Scientist: A glutamate sits on a strand of our target, an OsmC-like protein from Cytophagales, with an aspartate right beside it. How does the starting nanobody meet this acidic patch?

The target is: MSKRNVTVRMQADYEYEAANLQGNKVAIDMYDAPNKKAQSPMDLLLSALGGCSAVDAVLMMKKKRKQVEDFFIEVEGTRNDGIPSYYTHIHMHFVLVSPDAKEEEFAKVVALSVDKYCSVASSLKSEITYTSEIRKP

The starting nanobody is: QVQLVESGGGLVQPGGSLRLSCAASGSVSSFRFIGWYRQAPGEQRESVASMDSDGILYYADSVKGRFTISRDNAKNTVALQMNSLKPEDTAVYYCHASERVGFRVEHYWGQGTQVTVSS

Predicted structure:
Amino acid sequence: MSKRNVTVRMQADYEYEAANLQGNKVAIDMYDAPNKKAQSPMDLLLSALGGCSAVDAVLMMKKKRKQVEDFFIEVEGTRNDGIPSYYTHIHMHFVLVSPDAKEEEFAKVVALSVDKYCSVASSLKSEITYTSEIRKP
Amino acid sequence: QVQLVESGGGLVQPGGSLRLSCAASGSVSSFRFIGWYRQAPGEQRESVASMDSDGILYYADSVKGRFTISRDNAKNTVALQMNSLKPEDTAVYYCHASERVGFRVEHYWGQGTQVTVSS
Repeated sequence: MSKRNVTVRMQADYEYEAANLQGNKVAIDMYDAPNKKAQSPMDLLLSALGGCSAVDAVLMMKKKRKQVEDFFIEVEGTRNDGIPSYYTHIHMHFVLVSPDAKEEEFAKVVALSVDKYCSVASSLKSEITYTSEIRKP
Repeated sequence: QVQLVESGGGLVQPGGSLRLSCAASGSVSSFRFIGWYRQAPGEQRESVASMDSDGILYYADSVKGRFTISRDNAKNTVALQMNSLKPEDTAVYYCHASERVGFRVEHYWGQGTQVTVSS
């Protein structure tokens, strides 16, 4: 078993900075849209889920000797109407830009990445669904 | 702006060889991918051979063992040596490069060079 630590320190009433032990930093704020300077805590949940799932998916495609021209994930969370307004569902749409990858093999890689390997997905209670798409360069 | 200019296409008999060359013009220092695509009439454009920024080579199954991609960094060129040519290799061959520009990947294409394999 291992532990991970971050410190979340107040910078202003609606602004915080998180730092790990190595000194890597993430800005956090709770401002409304015109004043936003950083992701909200709820945004960071989606970003962590996307980032966690991305690495394994890309590495598996590279191991299959597929060209990864570009890669991104569109992550959309649906919030409960009540209080607290938590994510009941999160949907992840994986997009791979590749001249030689096939839809079926990418879909299997995405499923493995999210269902088996993604520690962030395993740590959330939200229902997580995913789709995948290949685009040509 | 990057410009890619192909040369070396032509007519060759089955079993013959051709060497395509692509020269990059403009200010180009590095690419994510550089290589060759082809398009036969009525077909979609397909990747033939490419090299990524780590020097890893990629070949379509239909050309493995017959085609060889190489790069000359001093001349800023990439070449495709095509051996044991078949009528099925008949297509317009395009030089392609891609690079990351900010958060986007930009793609550059040459005008193409015709390769015809016919008796």

Colleague: These structures and outcomes are all model predictions, so experiments could show something different. Numbering runs sequentially along each chain, not by an antibody scheme. The acidic pair is target Glu69 and Asp70. Binder Ser98 hydrogen-bonds to Glu69, binder Arg100 forms a salt bridge with Asp70, and binder Arg32 bonds to the nearby backbone. The nanobody also covers the target loop around Gln67 and reaches target Pro99 and Pro137. Each step is compared with the best design so far, the reference.

Scientist: What happens with R32E in CDR1 and R100Q in CDR3?

Colleague: Predicted affinity falls sharply, and no reliable pose emerges. Binder Arg32 normally bonds to the backbone of target Val68 and Glu69, while Arg100 pairs with target Asp70. Removing both positive charges and adding a negative one probably suits this acidic patch poorly.

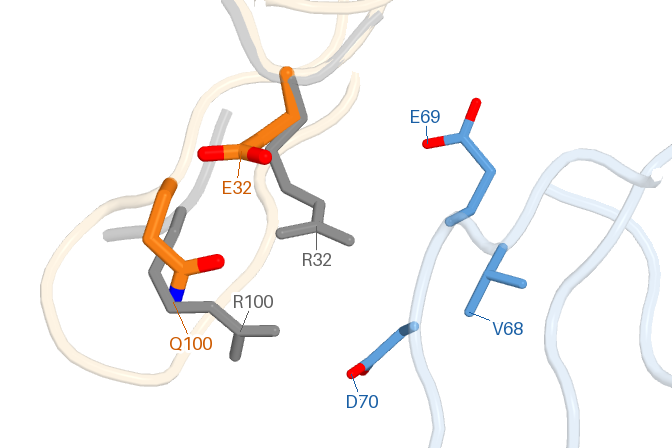
R32E and R100Q are overlaid on the reference pose near target Val68, Glu69 and Asp70, with old side chains gray, new ones orange and target residues blue. The close-ups each come from a single predicted structure, whose polar contacts are dashed; the discussion ignores those that don't recur across predictions.

Scientist: And R32V with Y58N in CDR2?

Colleague: That variant is far less likely to bind, by the model, which cannot place it confidently. Valine cannot make arginine's side-chain hydrogen bonds, and asparagine lacks the broad ring that binder Tyr58 lays against target Arg65, Lys66 and Gln67. Either loss could be responsible.

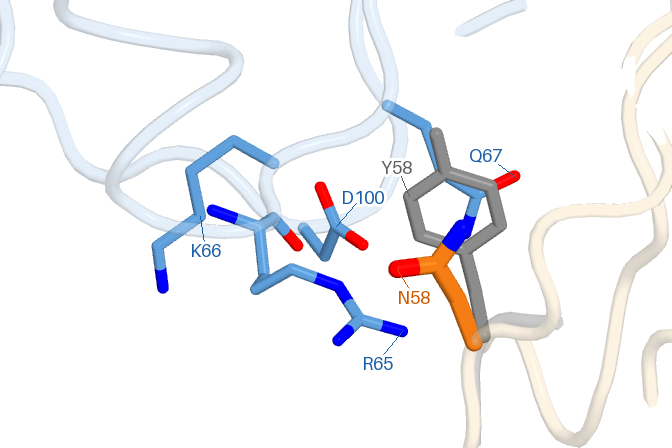
Y58N is overlaid on the reference pose beside target Arg65, Lys66 and Gln67.

Scientist: How about F33N in CDR1 with H107W in CDR3?

Colleague: There is a large fall in predicted affinity. In the reference, binder Phe33 rests on target Gln67, Val68 and Glu69, and binder His107 on target Pro137. One side chain shrinks as the other grows, and with no dependable pose, neither can be singled out.

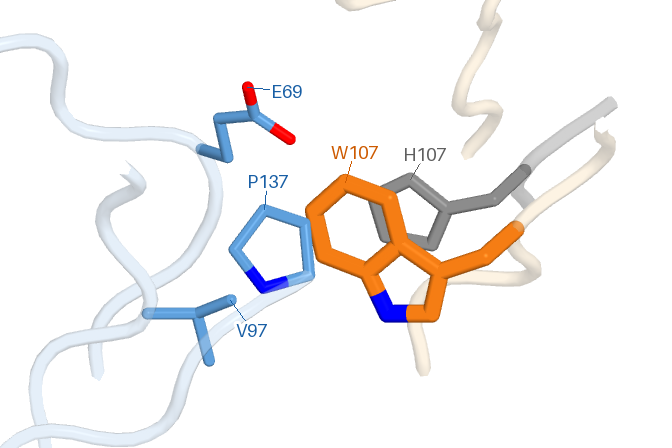
H107W appears with target Glu69, Val97 and Pro137.

Scientist: What about F33R together with I56E in CDR2?

Colleague: By the model, binding becomes much less likely. A flexible, charged chain replaces the ring lying across target Gln67 to Glu69, while binder Ile56 has no stable contact to lose. The new pose is uncertain, but adding arginine near an acidic residue is evidently no guarantee.

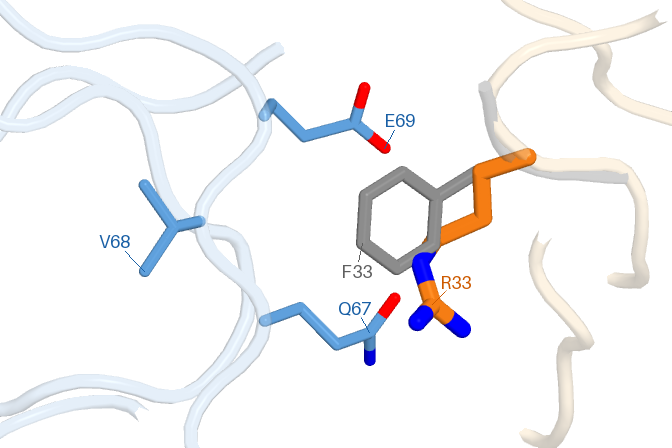
F33R is superimposed on the reference pose by target Gln67, Val68 and Glu69.

Scientist: Within CDR3, what do R100H and V105H do?

Colleague: Predicted affinity falls. Binder His100 makes a hydrogen bond to target Asp70 in place of the salt bridge. Binder His105 keeps valine's contact with Asp70, and also touches target Glu69 and bonds to its backbone. Elsewhere, binder Ser47 loses its bond to target Gln67. Histidine is mostly neutral, so the added contacts may not repay the lost charge pairing.

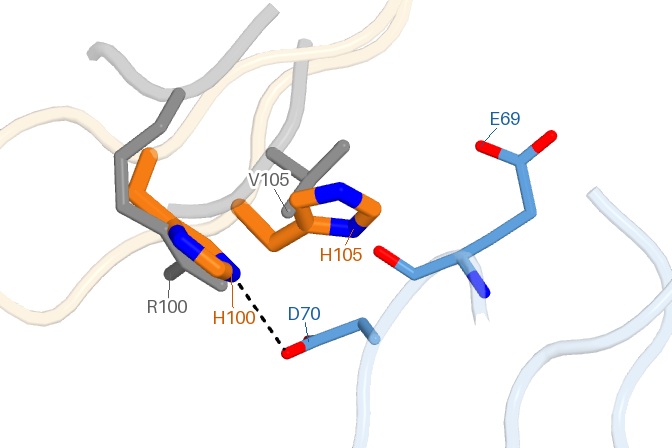
V105H and R100H are shown with target Glu69 and Asp70.

Scientist: Suppose the replacements are S50L in CDR2 and S98P in CDR3?

Colleague: The design is much less likely to bind, by the model, and finds no convincing position. Binder Ser50 and Ser98 normally hydrogen-bond to target Gln67 and Glu69, respectively. Both hydroxyls disappear, and leucine's bulk or proline's rigidity may add to the cost.

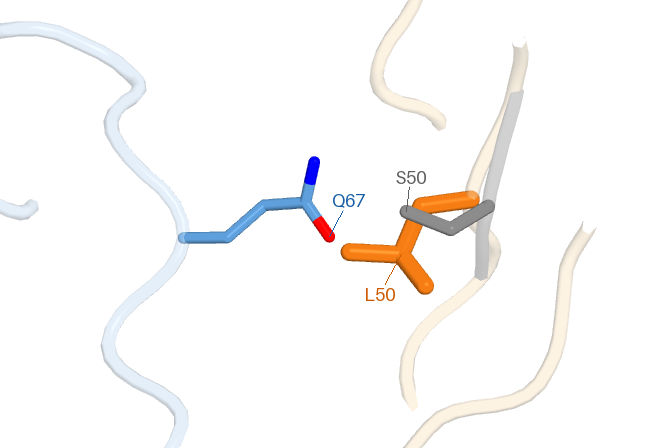
S50L is overlaid on the reference pose next to target Gln67.

Scientist: Where does F33Q with H96Q in CDR3 lead?

Colleague: To a steep fall in predicted affinity. Glutamine replaces both the ring covering target Gln67 to Glu69 and a histidine that only grazes Glu69. The resulting arrangement is too uncertain for contacts to explain the fall.

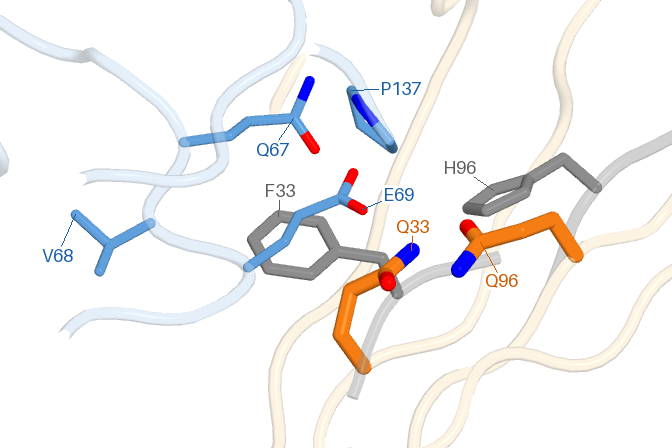
F33Q and H96Q appear with target Gln67, Val68, Glu69 and Pro137.

Scientist: And V28I in CDR1 with L57P in CDR2?

Colleague: That pair is less likely to bind, by the model. Binder position 28 makes no lasting contact either way, and proline loses leucine's faint touch on target Arg65. The bond from binder Ser47 to target Gln67 also goes. Proline restricts the backbone, so an indirect disturbance is plausible.

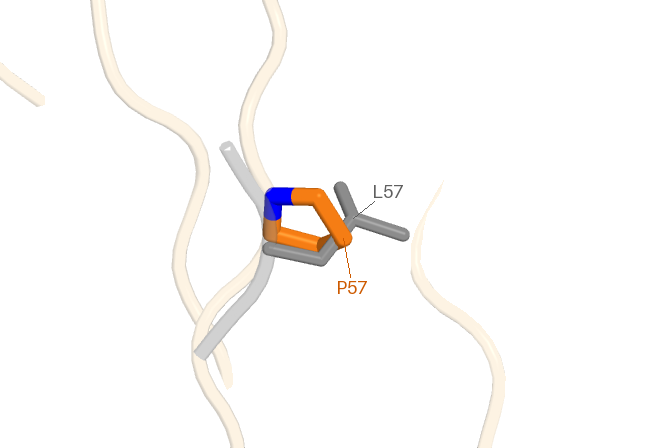
L57P is shown with no target residue near enough to draw.

Scientist: What comes of Y58S and R100S?

Colleague: Predicted affinity falls a long way, leaving no trustworthy pose. Serine is small and uncharged, so it probably replaces neither tyrosine's cover over target Arg65 to Gln67 nor arginine's salt bridge to target Asp70.

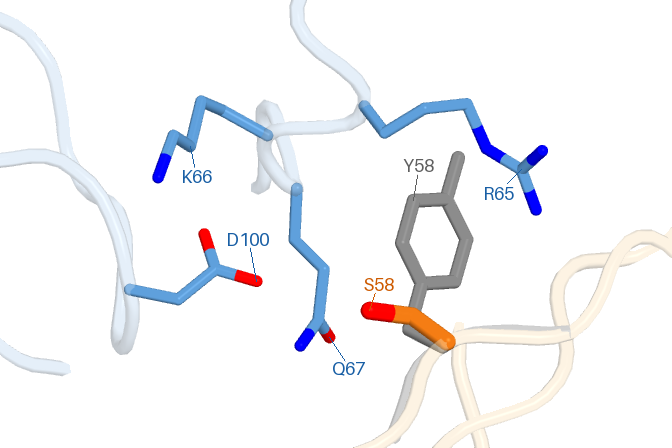
Y58S is superimposed on the reference pose near target Arg65, Lys66 and Gln67.

Scientist: How about D54G in CDR2 with H107F?

Colleague: Predicted affinity rises, and this becomes the reference, with both replacements carried forward. Binder position 54 has no persistent contact before or after. Binder Phe107 lies against target Val97, a reasonable hydrophobic match, whereas histidine meets target Pro137. Binder Arg32 trades its backbone bonds for a salt bridge with target Asp70, and framework Tyr37 gains a hydrogen bond to target Glu69 and contact with Pro137. Binder Phe33 leaves target Val68. The gain may reflect this whole rearrangement, and neither replacement can take sole credit.

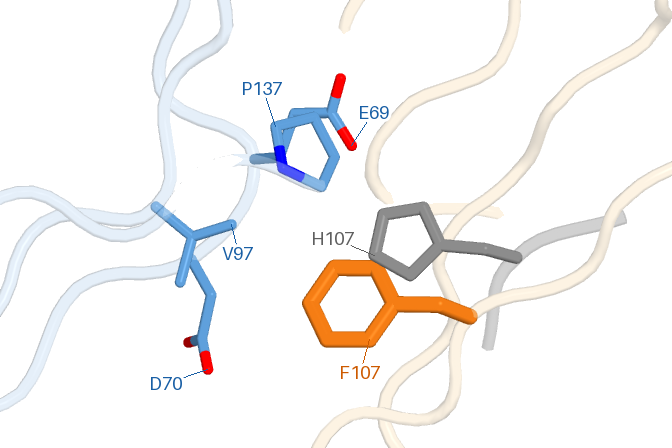
H107F is shown with target Glu69, Asp70, Val97 and Pro137.

Scientist: From that reference, what do R32N and S98R do?

Colleague: They make binding far less likely, by the model, with no settled pose. Asparagine cannot keep the salt bridge to target Asp70. Arginine supplies a charge elsewhere, but may be too large where binder Ser98 bonds to the backbone of target Glu69.

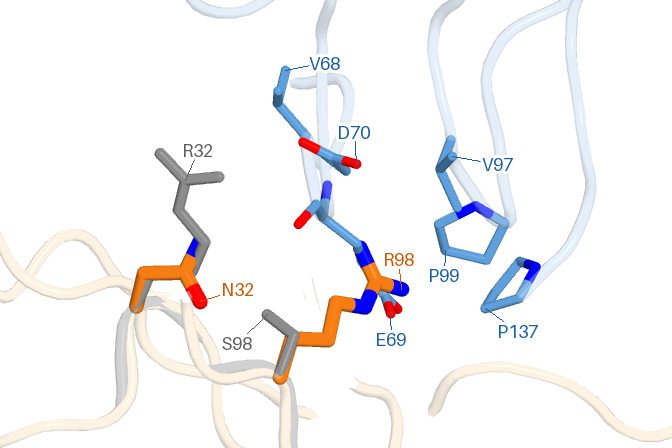
S98R and R32N are overlaid on the reference pose, with target residues including Glu69, Asp70 and Val97.

Scientist: And S98R paired with Y58F?

Colleague: Again predicted affinity falls heavily, and the placement is unclear. Phenylalanine keeps the ring that binder Tyr58 sets against target Gln67, losing only the hydroxyl. Suspicion leans toward S98R, shared with the previous step, though it never appears alone.

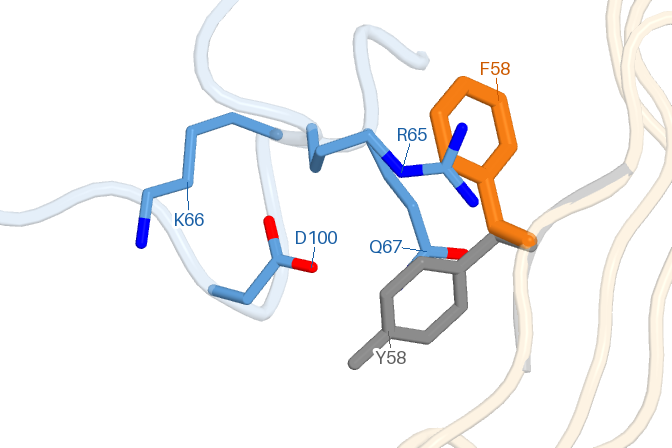
Y58F is laid over the reference pose beside target Arg65, Lys66 and Gln67.

Scientist: What about R32K with D52W in CDR2?

Colleague: The model makes this one much less likely to bind and gives no firm pose. The reference has salt bridges from binder Arg32 to target Asp70 and from binder Asp52 to target Lys62. Lysine keeps the charge but changes reach and bonding geometry, while tryptophan swaps charge for bulk. Either could upset the fit.

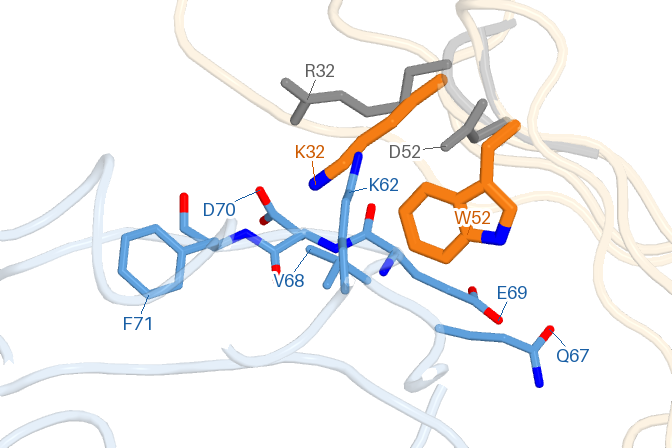
R32K and D52W are overlaid on the reference pose, with target residues including Lys62, Glu69 and Asp70.

Scientist: How do F33Y and H96F fare?

Colleague: Predicted affinity falls greatly, and the complex is poorly defined. In this reference, binder His96 hydrogen-bonds to target Glu69, which phenylalanine's side chain cannot do. Tyrosine adds a hydroxyl to the ring touching target Gln67 and Glu69. The glutamate may end up crowded or short of polar partners.

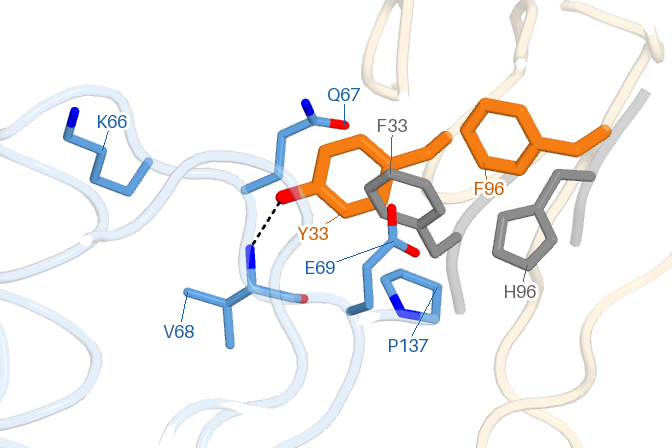
F33Y and H96F appear with target Lys66 through Glu69 and Pro137.

Scientist: What follows from R32Y and S98D?

Colleague: Binding is far less likely, by the model, and no pose is convincing. Tyrosine removes the charge facing target Asp70, and aspartate puts an acid where serine bonds to the backbone of target Glu69. Lost attraction and added repulsion are both plausible.

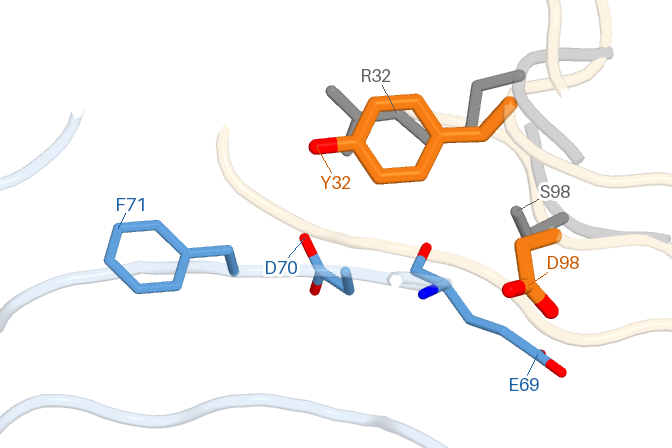
R32Y and S98D are superimposed on the reference pose near target Glu69, Asp70 and Phe71.

Scientist: And F33N with V105T?

Colleague: This design is more likely to bind, by the model, and becomes the reference with both replacements. Binder Thr105 keeps valine's shape and its contact with target Asp70, while adding a hydrogen bond to it. Binder Asn33 stays against target Glu69 but gives up target Gln67. Binder Arg32 now also lies against Glu69 and bonds to its backbone. Since F33N accompanies a large fall earlier, alongside H107W, its partner or the surrounding sequence probably matters.

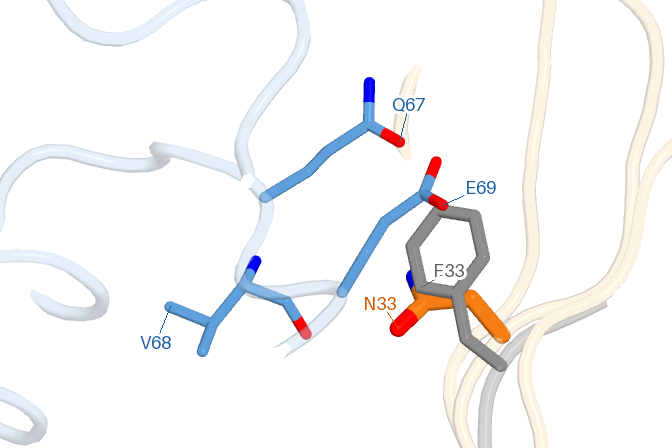
F33N is shown beside target Gln67, Val68 and Glu69.

Scientist: From there, what happens with N33L and D52G?

Colleague: Predicted affinity falls sharply. Binder Leu33 retains contact with target Glu69 and adds target Val68, and binder His96 gains packing against Glu69. Glycine loses what is now only a marginal touch between binder Asp52 and target Lys62. These contacts do not explain so large a fall.

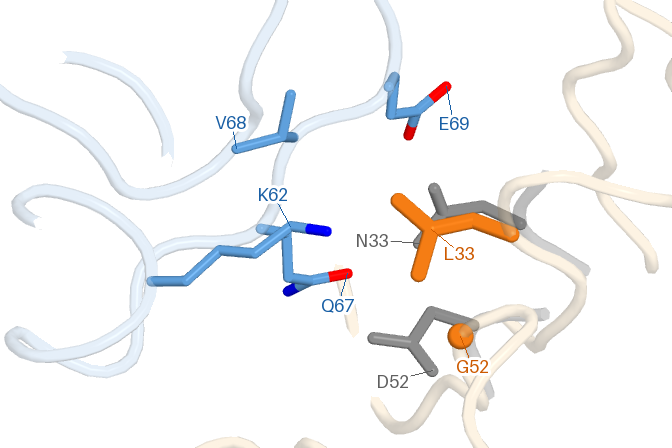
N33L and D52G appear with target Lys62, Gln67, Val68 and Glu69.

Scientist: What do R32P and F107L give?

Colleague: A design much less likely to bind, by the model. Binder Pro32 keeps none of arginine's hold on target Glu69 and Asp70. Binder Leu107 touches target Pro137, whereas phenylalanine rests on target Asp70 and Val97. Binder His96 gains packing against Glu69, apparently too little to compensate.

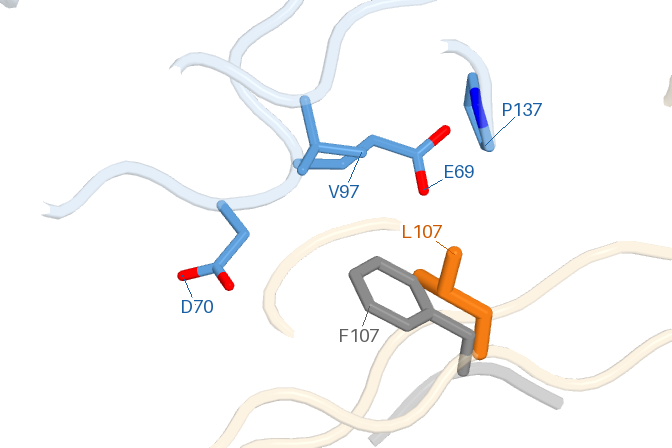
F107L is shown with target Glu69, Asp70, Val97 and Pro137.

Scientist: Which design is best overall?

Colleague: The one carrying F33N, D54G, V105T and H107F. Its predicted affinity is far above the starting design's, and its interface is modelled with confidence.

Its sequence is: QVQLVESGGGLVQPGGSLRLSCAASGSVSSFRNIGWYRQAPGEQRESVASMDSGGILYYADSVKGRFTISRDNAKNTVALQMNSLKPEDTAVYYCHASERVGFRTEFYWGQGTQVTVSS

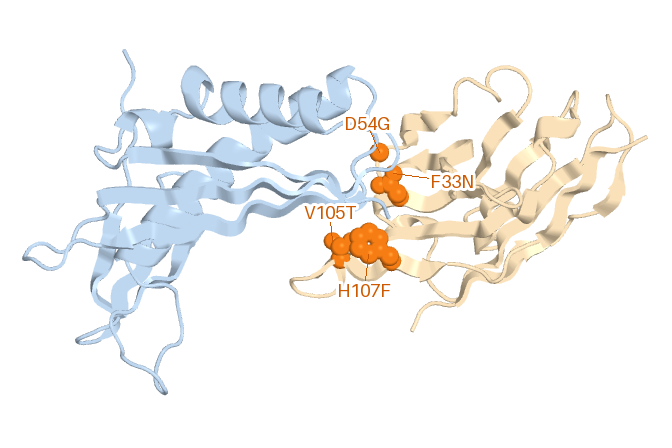
The final complex shows the target in pale blue and the binder in pale orange, with side chains that differ from the start as orange spheres.

Scientist: So what does this target want from a binder?

Colleague: The predictions favor positive charge and hydrogen-bond donors around target Glu69 and Asp70. Binder Arg32 spans both. Binder Tyr37 and His96 bond to Glu69, small Ser98 reaches its backbone, and Asn33 sits against it, while binder Thr105 offers Asp70 a hydroxyl.

Along the neighbouring loop, they favor small polar side chains at binder positions 47 and 50 for target Gln67. Binder Tyr58 covers target Arg65 and Gln67, and the backbone of binder Leu57 bonds to Arg65. Aromatic rings suit the nonpolar surface, with binder Phe107 on target Val97, binder Tyr37 on target Pro99 and Pro137, and framework Trp109 on Pro137.

They argue against replacing binder Arg32, even with lysine, removing the charge at binder positions 52 or 100, shrinking binder Tyr58, or putting proline or a charged residue at binder position 98. Every step changes a pair of residues, so these preferences are inferred from combinations.